Mutating a minibinder against a PqqD family protein

The target is a PqqD family protein from a Xanthomonadales bacterium, possibly one domain of it. Its binding site consists of strands bearing several hydrophobic side chains, with adjoining polar and charged loops.

Target sequence: MAIGEVNQGGCFELLPGVVWQPLDDGVMLLDTAKGQYFELNPSGSRMFELLLRESSVAAVAERLLIEFDTDLAQLRPDLDALIEELEQAALIRPVRPAESRS

Starting 75-residue minibinder: SEDEEYIYIKLSRKFDEEDLEELAELFNPYAEAEIKEDEDGKPYLEIVIEEEDYEEKINILLEILKDYVEEKRRR

In silico complex, binder last:
Amino acid sequence: MAIGEVNQGGCFELLPGVVWQPLDDGVMLLDTAKGQYFELNPSGSRMFELLLRESSVAAVAERLLIEFDTDLAQLRPDLDALIEELEQAALIRPVRPAESRS
Amino acid sequence: SEDEEYIYIKLSRKFDEEDLEELAELFNPYAEAEIKEDEDGKPYLEIVIEEEDYEEKINILLEILKDYVEEKRRR
């Protein structure tokens, strides 16, 4: 069963029971199993949204480079840190590649 | 019923009891929402949503929560 939005083709997916909604300047996430509330700032929110949509972290970085006036050396560490933080909070997990199912 | 999922959303860490009372009133037109106490006597908001309605109802509840939080930040 899908909890929150079902995200097709992203490189990360939400763990069961995690839902999210855009705020005026960010994203809120709710872990409904633990009743915990999280907020992301605007840049973290965009990274989060792209992780659920793009097929790879590299593709996420490419989209962010187009959208933000920055370079990869500045961007990639922030993206990696966000991924680590969201994983450690049990909010996202990598989509297990089922490469045999193209 | 047997086709229901009981989903317990605990908002007490970020919200005081007055917040939980207001959220319960806002959520109740869409989902059964009731303030309960845990074994330590701390309040939490219990929300009950049927499994087949879960995705629709949780998105509505998130919009309500979003509006509540944003209005409170303006104070």

Initially, Leu62, Leu65 and Lys66 of the binder's second helix cover target Val19, Gln21, Leu23, Met28, Leu30 and Tyr37. Farther along that helix, Glu70, Arg73 and Arg74 reach target Asp24 and Glu39. Binder Ile9 and Tyr54 meet target Thr32, and binder Lys14 rests on target Tyr37. All structures and binding effects here are computed predictions, not experimental measurements. Each design is made from, and compared with, the best so far, called the working design.

1. With p.Leu62Asn, predicted affinity decreases sharply. Binder Leu62, in the second helix, lies against target Val19 and Leu30, whereas the asparagine variant has no reliably predicted binding arrangement. Asparagine is similar in size but polar, and these hydrocarbon side chains probably cannot compensate its amide for losing hydrogen bonds to water.

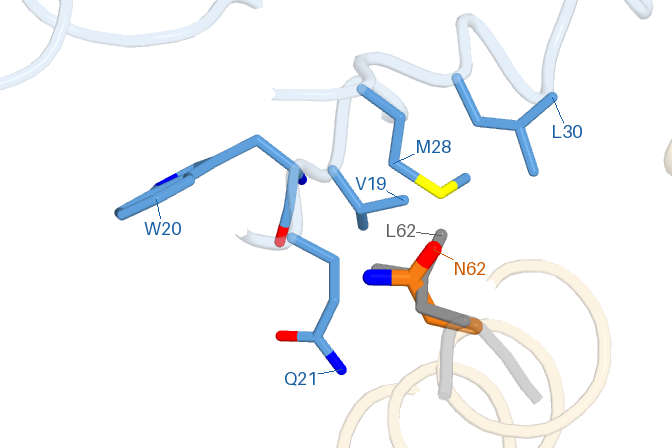
Binder p.Leu62Asn is shown with the old side chain gray, the new one orange, and target residues including Val19, Met28 and Leu30 blue. In every panel, a dashed line is a polar contact in that particular model; the text counts only contacts that most of the models share.

2. The p.Ile9Lys design is inferior by the score. Ile9, in the binder's first strand, rests against target Thr32; with lysine, the complex can no longer be modelled with confidence. A branched hydrophobic residue may suit both the strand and the threonine methyl group better than a flexible, charged one.

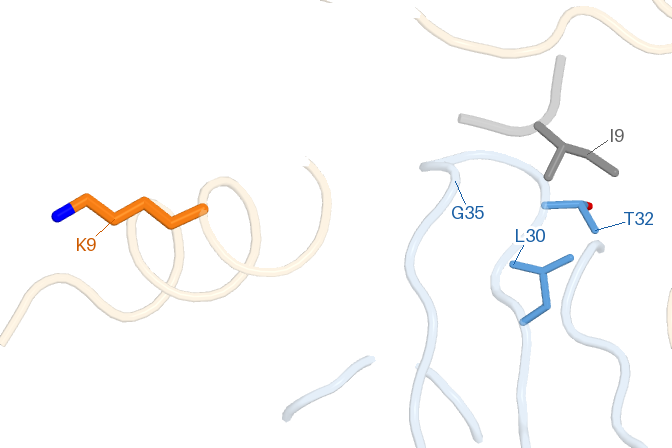
The p.Ile9Lys variant is superimposed on the earlier pose, beside target Leu30, Thr32 and Gly35.

3. For p.Glu63Leu/p.Arg73Lys, predicted affinity increases, and this becomes the working design. Both mutations lie in the second helix. Residue 63 only grazes target Gln21 before and after, while Lys73 preserves arginine's salt bridge to target Glu39. Elsewhere, binder Lys66 gains a salt bridge to target Asp24, and binder Leu62 leaves target Leu30. The added charge pair may help, but neither mutation can be credited alone.

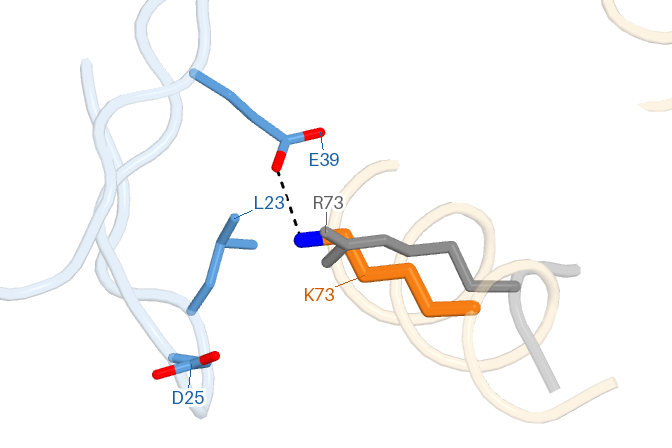
Binder p.Arg73Lys appears with target Leu23, Asp25 and Glu39.

4. Combining p.Tyr54Phe/p.Leu63Met gives a design that is far inferior by the score. These second-helix positions remain marginal contacts, 54 with target Thr32 and 63 with target Gln21. However, the salt bridges from binder Lys14 to target Glu39 and from binder Lys66 to target Asp24 disappear. Those losses may explain the decline, though the effects of removing the hydroxyl and introducing methionine cannot be separated.

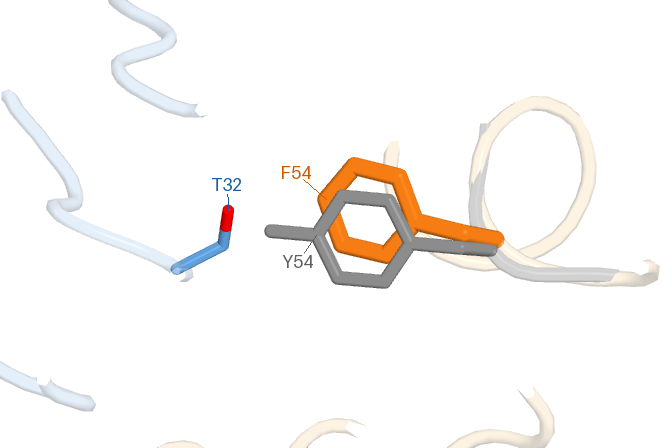
Binder p.Tyr54Phe is shown near target Thr32, with the old binder superimposed on the new pose.

5. The p.Glu21Tyr design is superior by the score and is carried forward. Binder residue 21, in the first helix, makes no persistent target contact in either form. The gains occur elsewhere: binder Tyr8 forms a backbone-to-backbone hydrogen bond with target Thr32 and settles against Ala33, while binder Lys10 meets target Lys34. The effect appears indirect, and the contacts do not reveal its route.

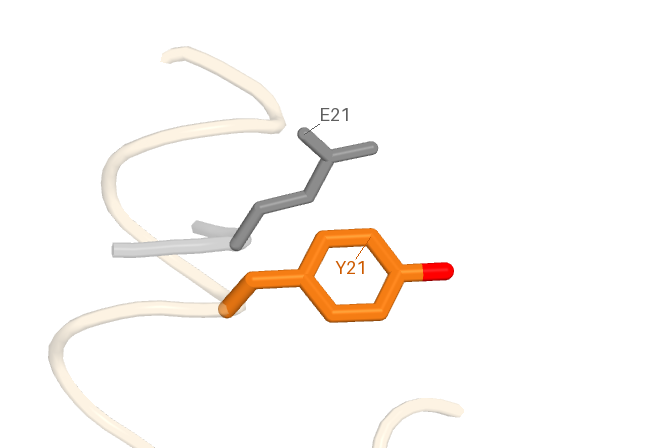
Binder p.Glu21Tyr is shown with no target residue close enough to draw.

6. After p.Lys10Arg, predicted affinity decreases greatly. Lys10, in a binder loop, lies along target Lys34 and Gly35, hydrogen bonding to the Lys34 backbone and pairing its own backbone with that of Gly35. Arginine merely brushes this loop. Binder Ile7 and Tyr8 also lose their hold on target Thr32 and Ala33, although binder Ile9 gains contact with Thr32. Charge is conserved, so the bulkier guanidinium group may be a poor fit.

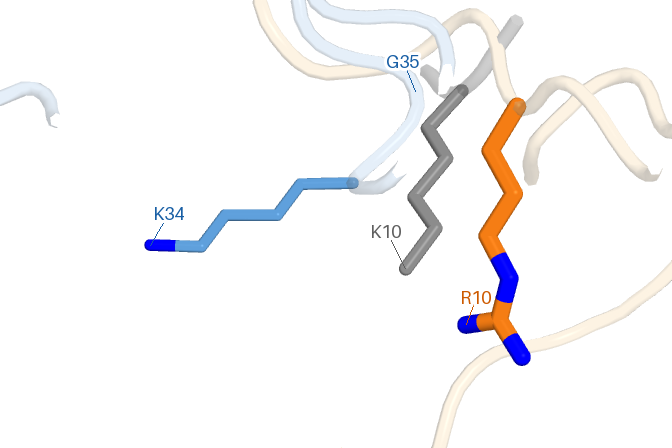
Binder p.Lys10Arg appears beside target Lys34 and Gly35.

7. Introducing p.Ile7Asn makes the design far inferior by the score. Ile7, in the first strand, sits against target Thr32. With asparagine the binder shifts, and residue 7 instead makes a backbone hydrogen bond to target Ser43. Binder Tyr8 loses its contacts with target Thr32 and Ala33, and binder Lys10 its packing against target Lys34. Isoleucine, which favors strands, probably helps align this segment.

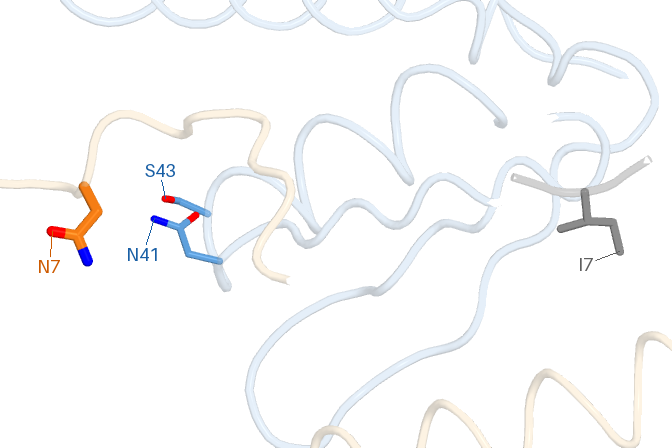
Binder p.Ile7Asn is shown with target Asn41 and Ser43, the old binder overlaid on the new pose.

8. With p.Lys10Gln, predicted affinity decreases steeply. Glutamine keeps the backbone pairing with target Gly35 but gives up lysine's other loop contacts, and binder Ile7 and Tyr8 again disengage from target Thr32 and Ala33. New packing of binder Leu62 against target Met28 and a salt bridge from binder Lys73 to target Asp25 apparently cannot make up for the loosened strand and loop.

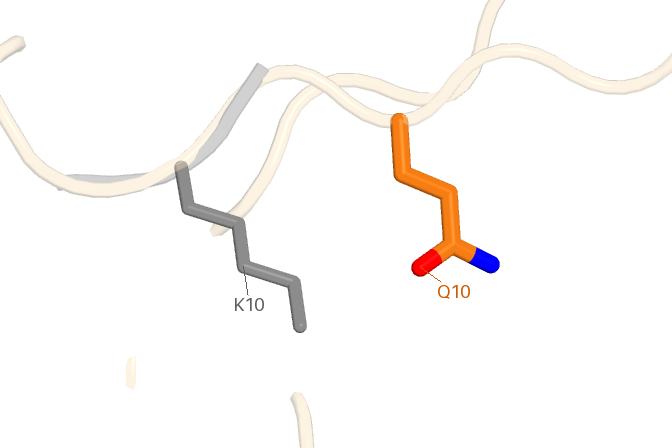
Binder p.Lys10Gln is shown with the old binder overlaid on the new pose and no target residue near enough to draw.

9. The p.Glu70Arg design is markedly inferior by the score. Glu70, in the second helix, nestles against target Leu23 and Asp24 and hydrogen bonds to the Asp24 backbone, despite the nearby like charge. Arginine could in principle relieve that repulsion, yet its placement on the target is uncertain. A carboxylate can accept a hydrogen bond from a backbone amide and guanidinium cannot, which may matter more here than charge.

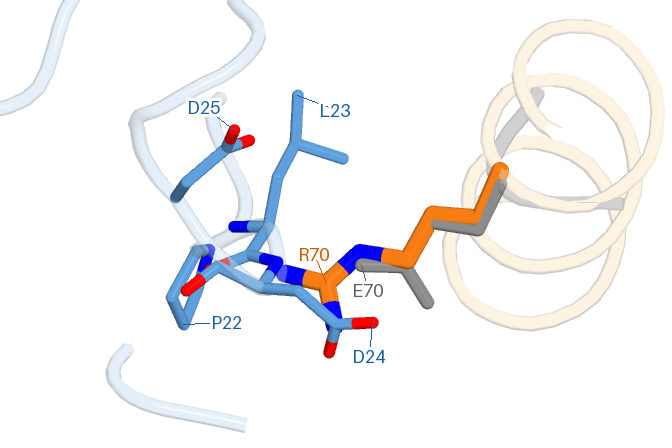
The p.Glu70Arg variant is superimposed on the earlier pose, near target Pro22, Leu23, Asp24 and Asp25.

10. For p.Glu5Val, predicted affinity increases greatly, and the mutation joins the working design. Neither residue at this first-strand position holds a lasting target contact, but binder Leu62 and Lys66 now both press against target Met28. Valine favors strand conformations and may steady the binder, and removing a negative charge may suit an acidic target. The contacts establish neither explanation.

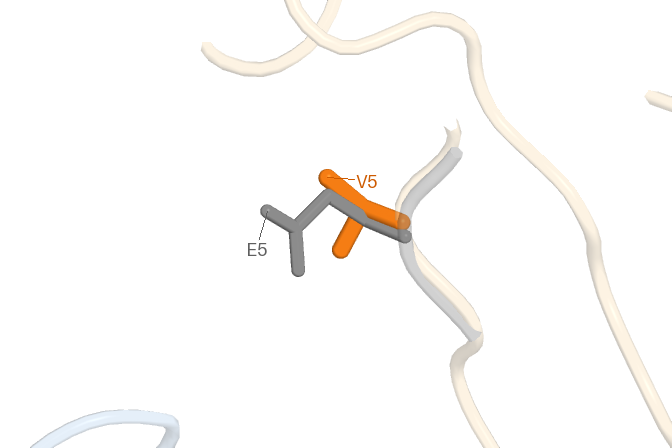
Binder p.Glu5Val appears without any target residue in drawing range.

11. With p.Lys73Asn, predicted affinity is essentially unchanged, so the working design keeps lysine. The short, neutral asparagine scarcely reaches target Glu39, and the salt bridge is lost. Binder Val69 gains contact with target Leu23, while binder Leu62, Leu65 and Lys66 lose packing against target Met28, Tyr37 and Leu23, respectively. This salt bridge near the helix end seems dispensable, perhaps because water competes for its charges.

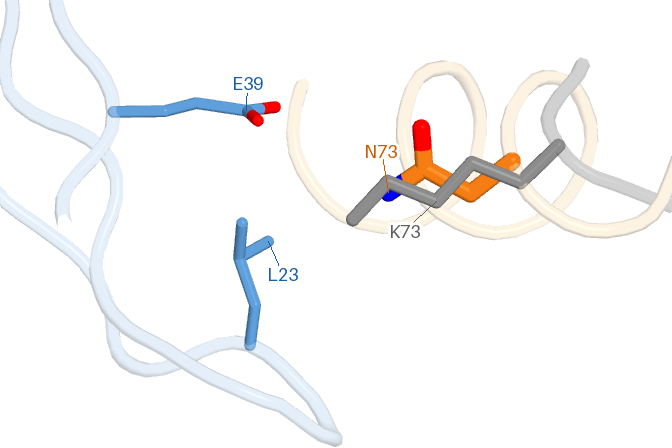
Binder p.Lys73Asn is shown with target Leu23 and Glu39.

12. Applied to the present working design, p.Lys10Gln is about equal by the score and is not adopted. This time glutamine preserves the hydrogen bonds to the backbones of target Lys34 and Gly35, losing only the packing against Lys34. Its amide can donate a hydrogen bond, as lysine's amino group does. The difference in sequence from design 8 is binder Val5, suggesting that tolerance at position 10 depends on the rest of the binder.

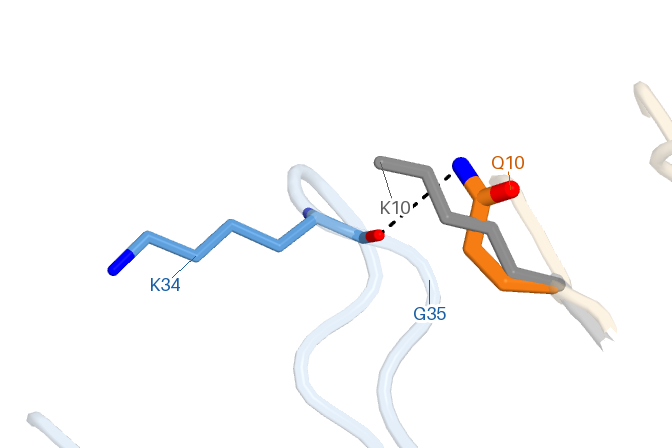
Binder p.Lys10Gln appears next to target Lys34 and Gly35.

13. The reversion p.Leu63Glu leaves predicted affinity about the same, and Leu63 stays. Glutamate forms a hydrogen bond to target Gln21, which leucine only skims, but binder Lys66 loses its bond to the backbone of target Pro22. The changes may offset each other. Leucine therefore offers no clear advantage in this background, whatever it contributes in design 3.

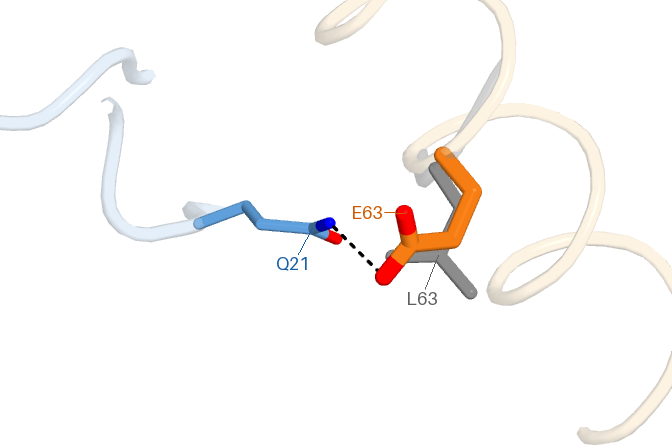
Binder p.Leu63Glu is shown beside target Gln21.

14. The p.Phe15Leu design is comparable by the score and is not retained. In this binder loop, leucine lies against target Tyr37 as phenylalanine does. Binder Lys14 gains packing with target Glu39, and binder Arg74 a salt bridge to target Asp24, while binder Leu62, Lys66 and Val69 lose contact with target Met28, Gln21 and Tyr37, respectively. An aromatic ring appears unnecessary at position 15.

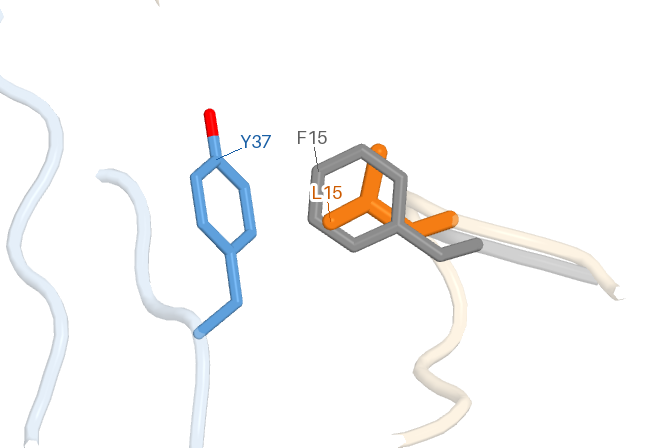
Binder p.Phe15Leu appears with target Tyr37.

15. With p.Phe15Val, predicted affinity again holds roughly steady, and Phe15 remains. Even the smaller valine reaches target Tyr37. Binder Lys14 gains packing with target Glu39, while binder Leu62 leaves target Met28 and binder Lys66 leaves target Leu23. Together, the two replacements suggest that hydrophobic side chains of several sizes can serve here.

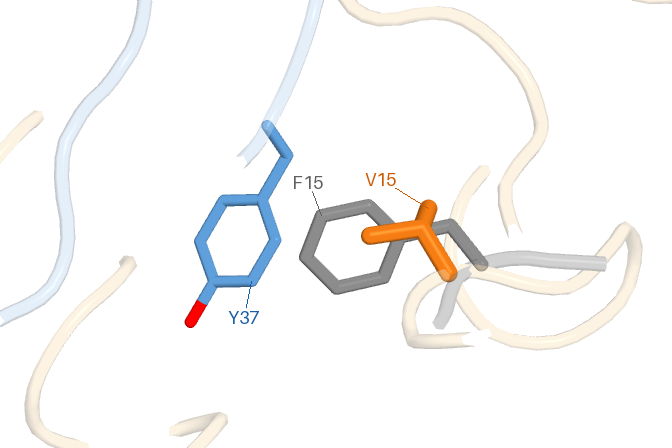
Binder p.Phe15Val is shown near target Tyr37.

16. Following p.Tyr54His, predicted affinity decreases. In the working design, Tyr54 has only a glancing contact with target Val19, and histidine has no consistent partner on the target. So small a difference hardly explains the result. The smaller, more polar ring may support the second helix less well within the binder's own fold.

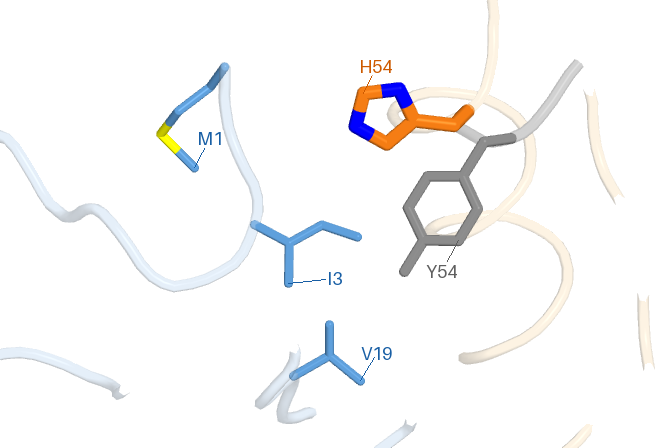
Binder p.Tyr54His appears with target Met1, Ile3 and Val19.

17. The p.Glu70Tyr design is inferior by the score. Tyrosine contacts and hydrogen bonds to target Asp24, but lacks glutamate's bond to that residue's backbone and its packing against target Leu23. Binder Leu62 and Lys66 also slip from target Met28 and Gln21, respectively. As with arginine, removing the like charge brings no net benefit, suggesting that glutamate's fit to the backbone outweighs the repulsion.

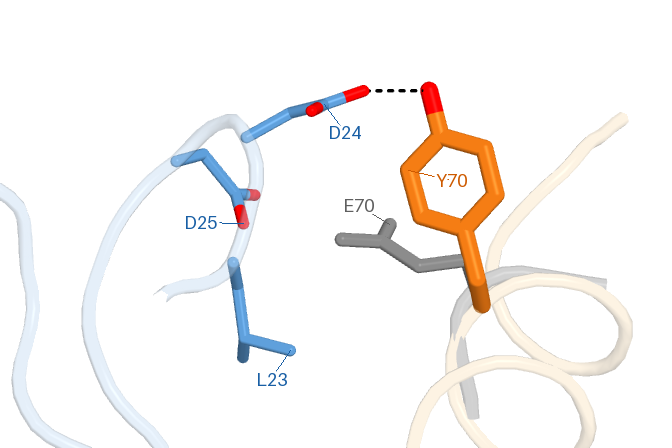
Binder p.Glu70Tyr is shown with target Leu23, Asp24 and Asp25.

18. For p.Leu65Tyr, predicted affinity decreases sharply. Leu65, in the second helix, fits against target Met28 and Tyr37, whereas the tyrosine variant yields no dependable model of the complex. Its long, rigid ring and polar hydroxyl are probably hard to accommodate in a space that suits leucine.

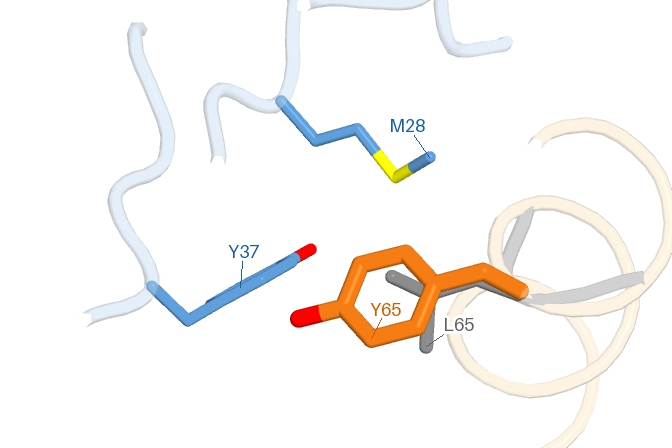
The p.Leu65Tyr variant is overlaid on the earlier pose, beside target Met28 and Tyr37.

The best design overall is design 10, carrying p.Glu5Val/p.Glu21Tyr/p.Glu63Leu/p.Arg73Lys. It is far superior to the start by the score, and its interface is predicted with confidence.

Final sequence: SEDEVYIYIKLSRKFDEEDLYELAELFNPYAEAEIKEDEDGKPYLEIVIEEEDYEEKINILLLILKDYVEEKKRR

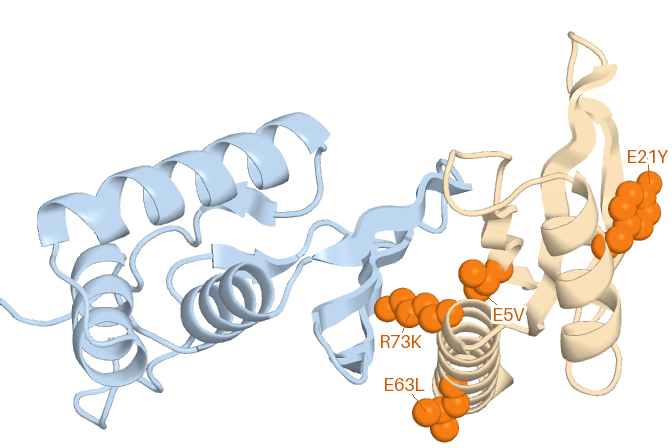
The final complex has the target in pale blue and the binder in pale orange, with side chains that differ from the start as orange spheres.

Against this target, the predictions favor a helix that covers the hydrophobic strands. Binder Leu62 meets target Val19, Gln21 and Met28, and binder Leu65 meets target Met28 and Tyr37, with binder Lys66 and Val69 extending the patch. Glutamate is preferred at binder position 70, where it bonds to the backbone of target Asp24. Binder Lys14 and Lys73 pair with target Glu39, although position 73 tolerates asparagine. Position 15 accepts phenylalanine, leucine or valine, and position 63 leucine or glutamate.

The predictions also favor a strand and loop held along target Leu30 to Gly35, with isoleucines at binder positions 7 and 9, backbone hydrogen bonds from positions 8 and 10, and lysine as the most dependable side chain at 10. Binder Val5, Tyr21 and Tyr54 are favored despite little or no direct contact. The changes to avoid are asparagine at 7 or 62, lysine at 9, arginine at 10, histidine at 54, tyrosine at 65, and arginine or tyrosine at 70.